A nanobody against the thiol:disulfide interchange protein of Undibacterium terreum

The target is the Undibacterium terreum thiol:disulfide interchange protein, possibly one domain of it: MLCAGIVALQANLAFAVETGSLAPDFSLQGIAHPLQLSDFKGKVVYLDFWASWCGPCKQSFPWMNDLQAKYGPQGFKVIAVNVDTNAEEWKKFLEKVPARFDIALDPQGTVASQYKVKAMPTSLIIGSDGKVLVEHQGFNERTRSRSEKILSSLFGDKQ

The starting nanobody, numbered sequentially rather than by an antibody scheme: EVQLVESGGGQVETGGSLRLSCQASGSTSSIIFMAWFRQRPGKEREFVATIYSVDGYTTYGSSVKGRFTISRDNAKSTVYLQMNSLKPEDTAVYYCYARLSPGDSWGQGTQVTVSS

This is the structural model for those sequences.
């Protein structure tokens, strides 16, 4: 069979979650509706990988709610990809830590693996052209400040 | 518009060092980050290192981490790549890259050749 192109196609789906690369596309079920990353081309996307056992995620969620409210009308979207294998775990988390943004479900870890996620949380800002502007592992004052300054620059909200 | 000019490429022996420079001009205040990429013979362009304008945060490709250091001099609008412990597989054209608010800019590239 001459169809070695299937292997080449996987290599073409490559996998640069590095700064300046196209973010890998994905299609996942969400809590409210199915989600495909490429449907948000034209918007700036804050893509967050999280789990119910992730302590810093308890601090990042209120902050992401604020970002969605502040920048949403200007073409900004938070998508939080959950990697728990058991749905009861993220349900318990969300009862205590409300999310006012889209949640996508990755219980097999396939999308997290595509993004080479090594730590929780891992977050990316994806520009409106689908290219990665920044990737952070963890959540702290420094990553928060950097993300806010980048978003402020993109949406032009100077002082 | 941002223009990027690389310098510092050349030939060096295995185990040697080189420092690349990339000077940015134009609307440099719009730069979100500057980076180095490289294209090895017969390979796709690959990420080497990034430095962010807002706070100097840096990231590195796994094949160069621990050997290469990206840095900047804001007064000169210049980003550097210090390459130590060079190996033949580091032979490539090295490109400077700047990401702006919309769009990006690339340098023309500088050849680095690491001889056995």
């Amino acid at each position: 069979m001459l169809c070695a192109g299937i292997v080449a196609l996987q290599a073409n789906l490559a996998f640069a979650v590095e700064t300046g690369s196209l973010a890998p596309d994905f299609s996942l079920q969400g809590i409210a509706h199915p989600l495909q990353l490429s449907d948000f081309k034209g918007k700036v996307v804050y893509l967050d990988f999280w789990a119910s056992w992730c302590g810093p995620c308890k601090q990042s969620f209120p902050w992401m709610n604020d970002l969605q409210a502040k920048y949403g009308p200007q073409g900004f979207k938070v998508i939080a990809v959950n990697v728990d294998t058991n749905a009861e775990e993220w349900k318990k988390f969300l009862e205590k830590v409300p999310a006012r943004f889209d949640i996508a479900l990755d219980p097999q870890g396939t999308v997290a693996s595509q993004y080479k996620v090594k730590a929780m949380p891992t977050s990316l800002i994806i520009g409106s052209d689908g290219k990665v502007l920044v990737e952070h592992q963890g959540f702290n004052e420094r990553t928060r400040s950097r993300s806010e300054k980048i978003l402020s620059s993109l949406f032009g909200d100077k002082q | 518009e941002v223009q990027l000019v690389e310098s510092g490429g050349g030939q060096v022996e295995t185990g040697g060092s080189l420092r690349l420079s990339c000077q940015a001009s134009g609307s440099t205040s719009s730069i979100i980050f500057m980076a180095w990429f490289r294209q090895r013979p017969g390979k796709e362009r690959e990420f080497v290192a990034t430095i962010y304008s807002v706070d100097g945060y840096t990231t590195y490709g796994s094949s160069v981490k621990g050997r290469f250091t990206i840095s900047r001099d804001n007064a000169k609008s210049t980003v550097y790549l210090q390459m130590n412990s060079l190996k033949p597989e580091d032979t490539a054209v090295y490109y400077c890259y700047a990401r702006l608010s919309p769009g990006d800019s690339w340098g023309q590239g500088t050849q680095v050749t690491v001889s056995s």

All structures and binding outcomes here come from computation, and none has been measured.

1. The variant p.Val54Ile, in CDR2, ranks lower than the starting design, which remains the reference (the best design so far). The binder's Val54 rests against target Lys149, whose long side chain offers a hydrocarbon surface. Isoleucine adds just one carbon, yet the complex can no longer be modelled with confidence. The spot may have little room to spare.

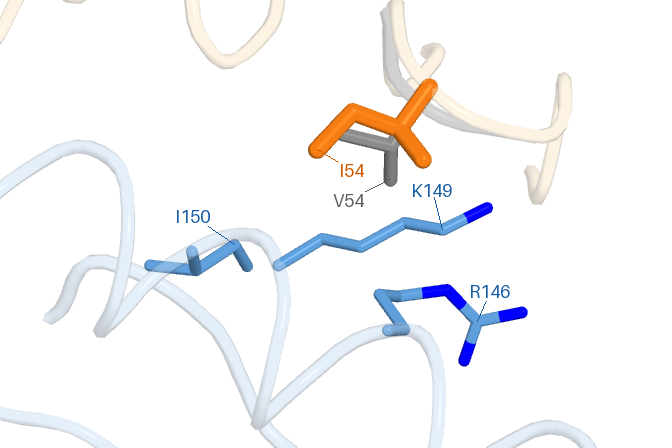
The p.Val54Ile variant overlaid on the reference pose, with the old side chain gray, the new one orange, and target Arg146, Lys149 and Ile150 blue. Here and below, any dashes link polar atoms that lie close in one sampled model; the text counts only contacts that most of the models share.

2. Shrinking the same residue with p.Val54Ala also ranks lower. Alanine's single methyl group probably cannot reach target Lys149 as valine does, though no reliable binding geometry emerges to confirm this. Together with the isoleucine result, it suggests a narrow size preference, and Val54 stays.

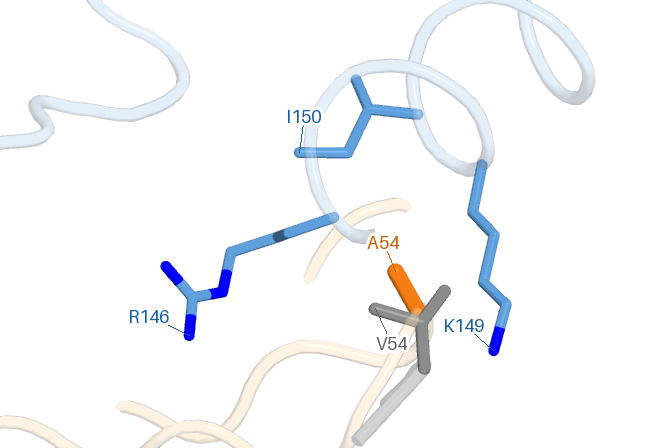
Close-up of p.Val54Ala with target Arg146, Lys149 and Ile150.

3. Combining p.Tyr52Asn in CDR2 with p.Arg99Asn in CDR3 gives a lower rank. In the reference, Tyr52 hydrogen-bonds to target Thr19 and the Leu133 backbone, and lies against Leu133, Val134 and Ile150. The binder's Arg99 forms a salt bridge with target Asp129 and also touches Leu133. Asparagine supplies neither a ring nor a charge, and the variant's placement is uncertain. Either loss could be responsible, and neither mutation is kept.

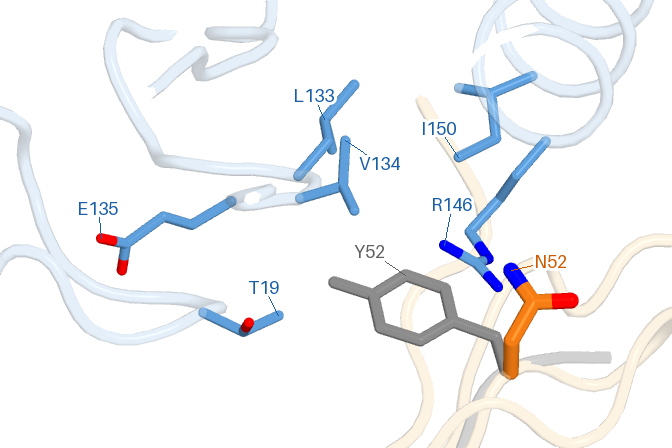
The p.Tyr52Asn mutation on the reference pose, among target Thr19, Leu133, Val134, Glu135, Arg146 and Ile150.

4. With p.Asp55Asn in CDR2, the design ranks lower. The binder's Asp55 sits against target Arg146 and forms a salt bridge with it. Asparagine has nearly the same shape without the charge, and it yields no dependable model of the complex. The negative charge therefore seems to matter, and Asp55 is retained.

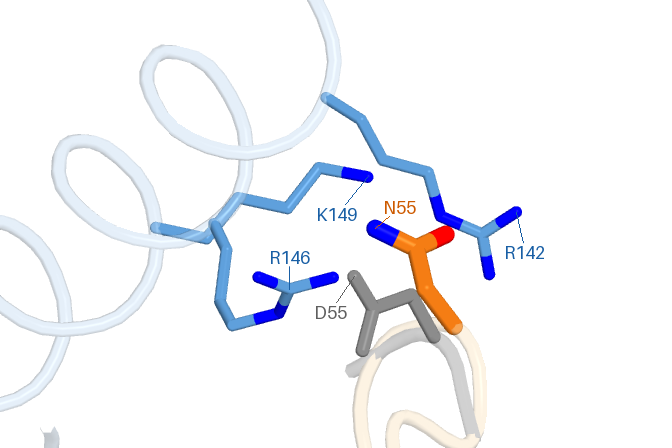
The p.Asp55Asn variant on the reference pose, beside target Arg142, Arg146 and Lys149.

5. The pair p.Ile32Gln in CDR1 and p.Tyr57Ser in CDR2 ranks lower and is dropped. Ile32 normally contacts target Leu154, while the binder's Tyr57 leans on target Arg146, so both touch helical parts of the site. Polar glutamine and small serine plausibly give up that packing, but the binding mode is unresolved and their effects cannot be separated.

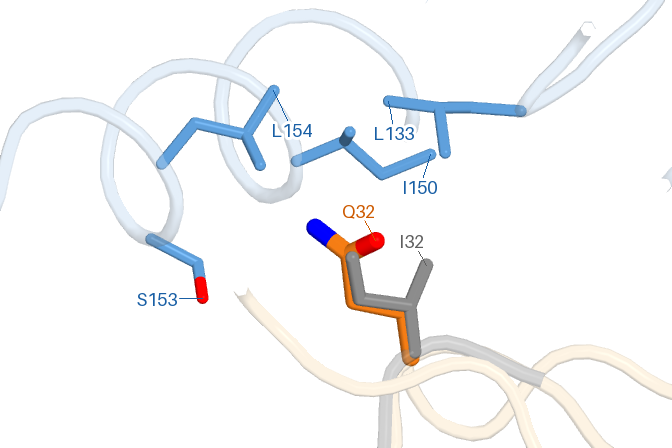
The p.Ile32Gln mutation on the reference pose, near target Leu133, Ile150, Ser153 and Leu154.

6. A CDR2 variant carrying p.Tyr52Ile and p.Asp55Glu ranks below the reference. Isoleucine lacks the hydroxyl that tyrosine can offer to target Thr19 and the Leu133 backbone. Glutamate keeps the charge that pairs with target Arg146 but holds it farther out. With no trustworthy pose, it is unclear whether one change or both are at fault, and the reference stands.

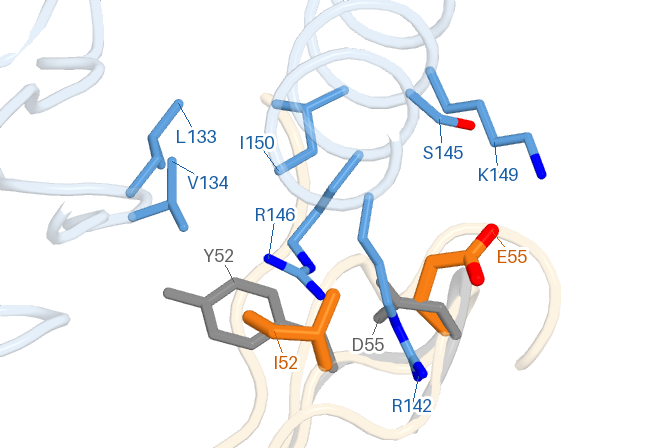
Both p.Tyr52Ile and p.Asp55Glu on the reference pose, with target Leu133, Val134, Arg142, Ser145, Arg146, Lys149 and Ile150.

7. Together, p.Phe33Leu in CDR1 and p.Asp104Glu in CDR3 rank higher, and both enter the reference. Phe33 touches target Thr19 and Leu133, whereas leucine keeps only Thr19. The binder's Glu104 preserves the salt bridge to target Lys131, although it comes near the like charge of target Asp129. Elsewhere, binder Ser101 gains a contact with target Leu154. CDR3 may be settling more favorably, but neither mutation can be credited alone.

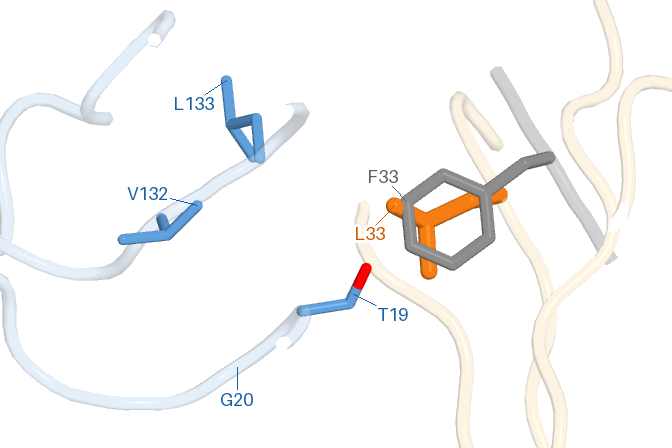
Close-up of p.Phe33Leu with target Thr19, Gly20, Val132 and Leu133.

8. Adding p.Leu33Gln and p.Asp55Asn to this reference sends the rank far lower. Leu33 supplies a contact with target Thr19, and Asp55 the salt bridge with target Arg146; once both are replaced, the nanobody cannot be placed reliably. Since p.Asp55Asn is unfavorable by itself in variant 4, it is a likely contributor, leaving glutamine's role unknown. Both are discarded.

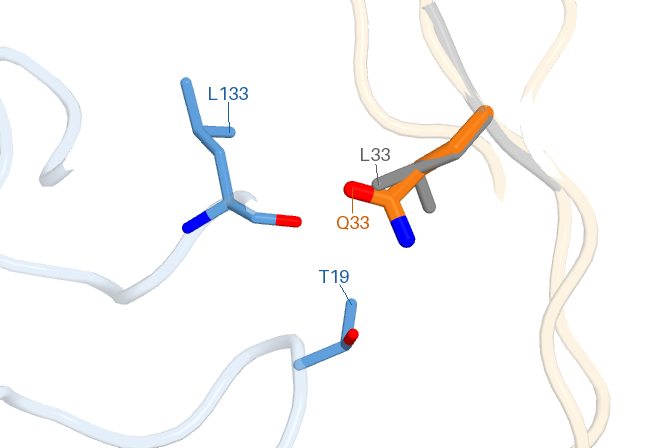
The p.Leu33Gln mutation on the reference pose, next to target Thr19 and Leu133.

9. On the current reference, p.Val54Ile ranks far lower. As in variant 1, replacing the valine that meets target Lys149 leaves no convincing complex. The preference for valine thus holds in two backgrounds, consistent with a tight fit against the target helix.

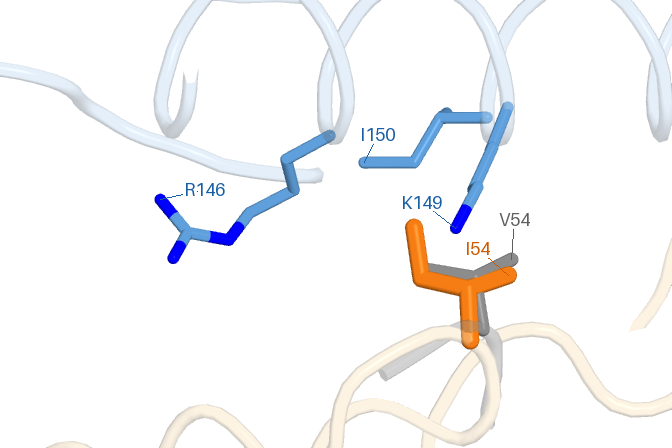
Close-up of p.Val54Ile with target Arg146, Lys149 and Ile150.

10. The CDR1 mutation p.Leu33Ser ranks higher and is carried forward. Leucine only rests against target Thr19, while serine hydrogen-bonds to it. The pose also shifts: binder Tyr97 meets target Gly20, and binder Arg99 gains a hydrogen bond to the backbone of target Lys131. In exchange, binder Tyr52 loses its bond to target Thr19 and its contact with Ile150. A small hydroxyl side chain appears to suit the target's Thr19 loop, perhaps by letting CDR3 come closer.

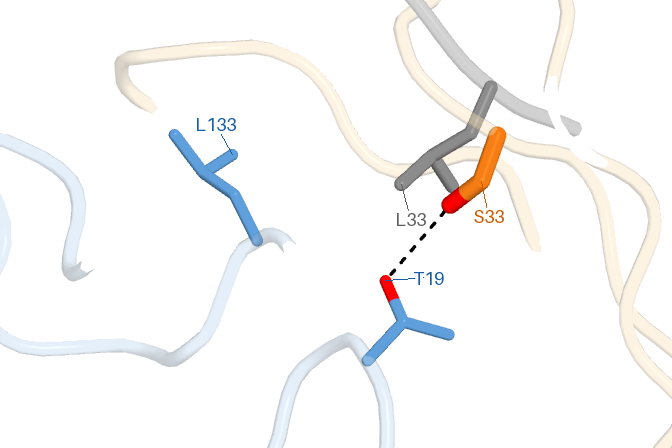
Close-up of p.Leu33Ser with target Thr19 and Leu133.

11. Introducing p.Asp55Ile puts the variant far below the reference. A hydrocarbon side chain cannot replace aspartate's salt bridge to target Arg146, and the prediction settles on no clear arrangement. As with asparagine, the missing charge is the likely cause, so Asp55 stays.

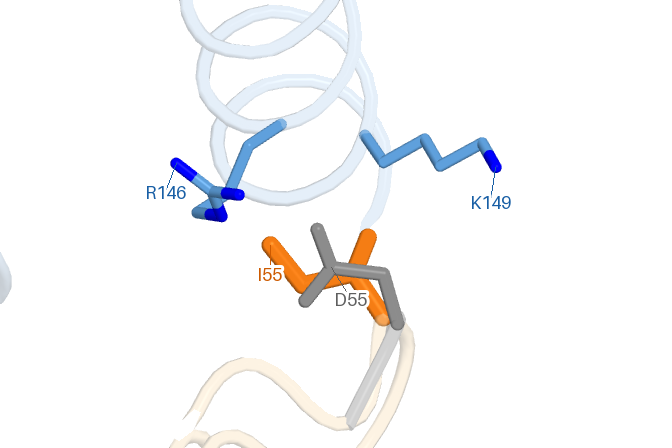
The p.Asp55Ile variant on the reference pose, beside target Arg146 and Lys149.

12. With p.Asp55Thr in CDR2 and p.Tyr97Phe in CDR3, the rank is far lower, and neither is adopted. Threonine removes the charge facing target Arg146, while phenylalanine strips the hydroxyl from a residue lying against target Thr19 and Gly20. The resulting pose is too uncertain to read. Earlier variants point toward position 55, but a cost at 97 cannot be excluded.

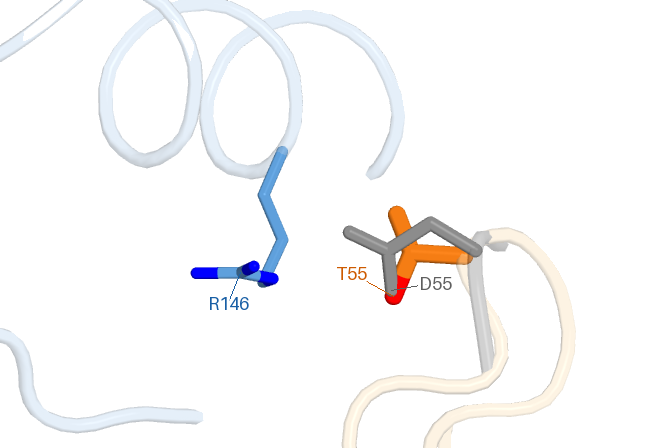
The p.Asp55Thr mutation on the reference pose, with target Arg146.

13. The single mutation p.Tyr52Ser ranks far lower. The reference's Tyr52 hydrogen-bonds to the backbone of target Leu133 and contacts Val134 on the same strand. Serine also has a hydroxyl, but is probably too short to span the gap or cover that surface, and no credible complex is predicted. Tyr52 is kept.

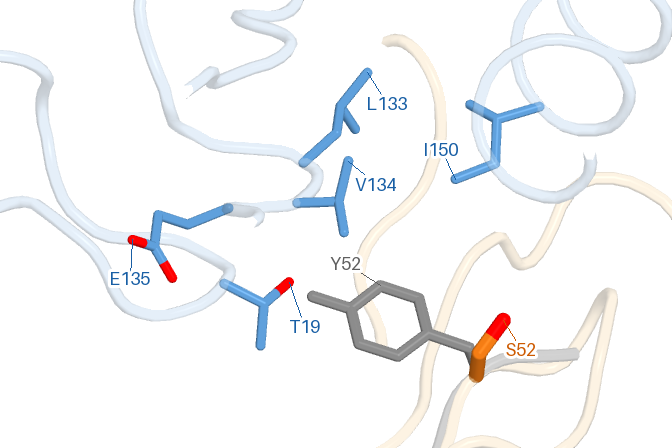
The p.Tyr52Ser variant on the reference pose, among target Thr19, Leu133, Val134, Glu135 and Ile150.

14. Changing CDR3 with p.Arg99Asp and p.Gly103Ser lowers the rank. Arg99 pairs with target Asp129, hydrogen-bonds to the backbone of Lys131 and Val132, and touches Leu133. The variant adopts a different pose, in which its Asp99 forms a salt bridge with target Lys77. Binder Gly103 only grazes target Asp129, and serine there makes no consistent contact. Repulsion from Asp129 could explain the move, although the charge reversal is not tested alone. The reference is unchanged.

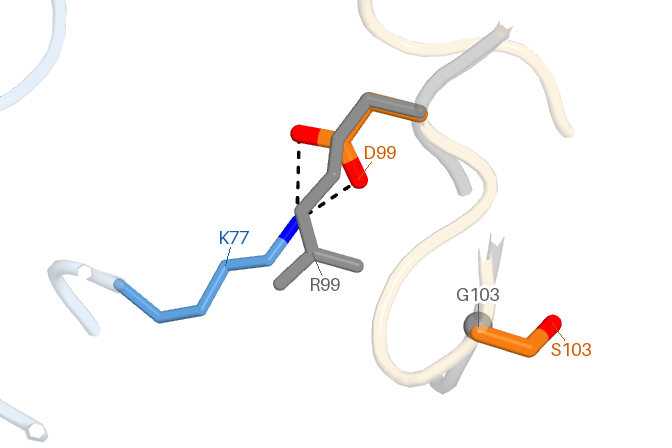
Close-up of p.Arg99Asp and p.Gly103Ser with target Lys77, the reference binder overlaid on the variant's pose.

15. The CDR3 mutation p.Ser101Glu ranks far higher and becomes part of the reference. Serine touches target Leu133 and Leu154. Glutamate keeps both, extends to target Val44, Gly127 and Ser128, and hydrogen-bonds to the side chain and backbone of Ser128. Its length and hydrogen-bond acceptors apparently outweigh the cost of approaching the negative charge of target Asp129.

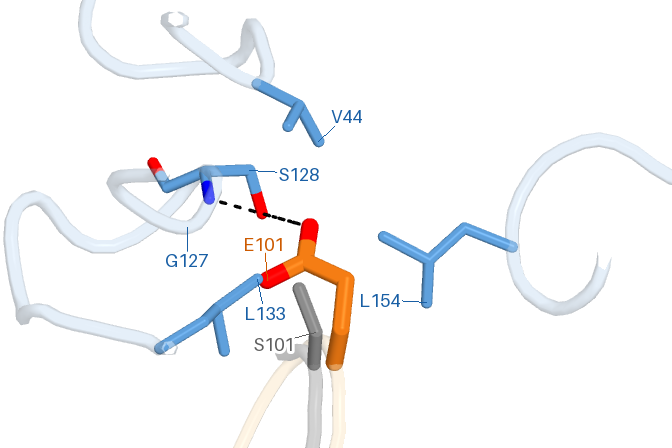
Close-up of p.Ser101Glu with target Val44, Gly127, Ser128, Leu133 and Leu154.

16. Pairing p.Tyr52Trp with p.Tyr57Ala in CDR2 ranks far lower, so both are rejected. Tryptophan still covers target Leu133 and Val134 but loses the backbone hydrogen bond, and alanine scarcely reaches target Arg146. Binder Ile32 also loses contact with target Leu133 and Ile150, as does binder Tyr97 with target Thr19. The interface seems to loosen beyond the mutated sites, through either change or both.

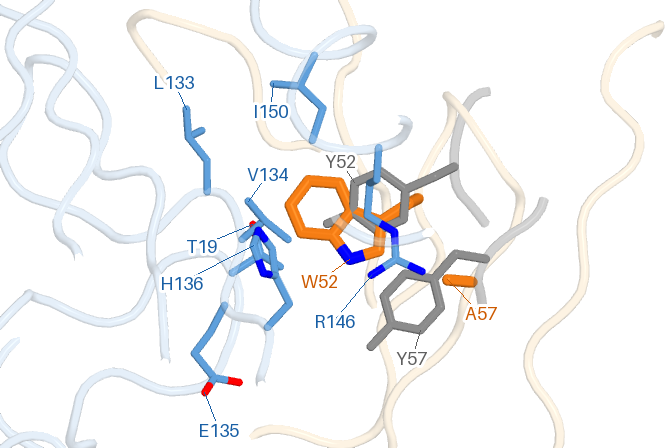
Close-up of p.Tyr52Trp and p.Tyr57Ala with target Thr19, Leu133, Val134, Glu135, His136, Arg146 and Ile150.

The best design is variant 15, which carries p.Phe33Ser, p.Ser101Glu and p.Asp104Glu relative to the start. It ranks far higher than the starting nanobody, and its interface is predicted with confidence.

Its sequence: EVQLVESGGGQVETGGSLRLSCQASGSTSSIISMAWFRQRPGKEREFVATIYSVDGYTTYGSSVKGRFTISRDNAKSTVYLQMNSLKPEDTAVYYCYARLEPGESWGQGTQVTVSS

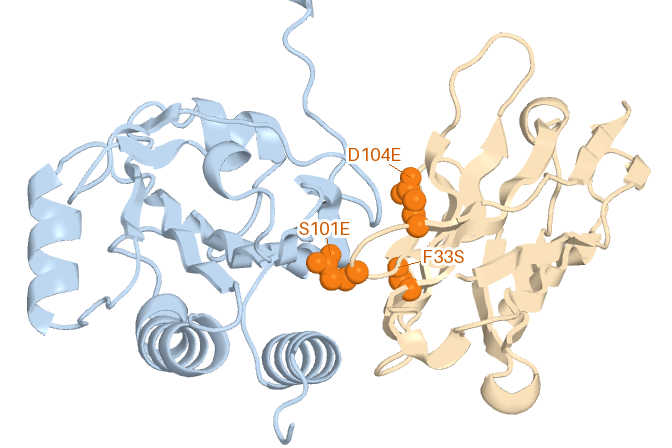
The whole final complex, with the target pale blue, the binder pale orange, and side chains that differ from the start as orange spheres.

For this target, the predictions favor keeping CDR2 as it is. That means Tyr52 to hydrogen-bond and pack along the target's Leu133 strand, a valine-sized residue at 54 against target Lys149 and Ile150, and a negatively charged Asp55 opposite target Arg146. Binder Tyr57 also contacts that arginine, and Ile32 in CDR1 covers the hydrophobic patch of target Leu133, Ile150 and Leu154, though neither position is tested alone.

Toward the target's loops, the models favor polar side chains of suitable length: a small Ser33 to hydrogen-bond with target Thr19, and a longer Glu101 to reach target Ser128. Binder Arg99 and Glu104 complement target Asp129 and Lys131 respectively, while binder Phe47, Thr50 and Tyr97 line the target loop from Glu18 to Gly20.

The predictions argue against removing the charge at binder position 55, swapping Val54 for alanine or isoleucine, and replacing Tyr52. On the weaker evidence of paired mutations, they also discourage giving up Arg99, shrinking Tyr57 or making Ile32 polar.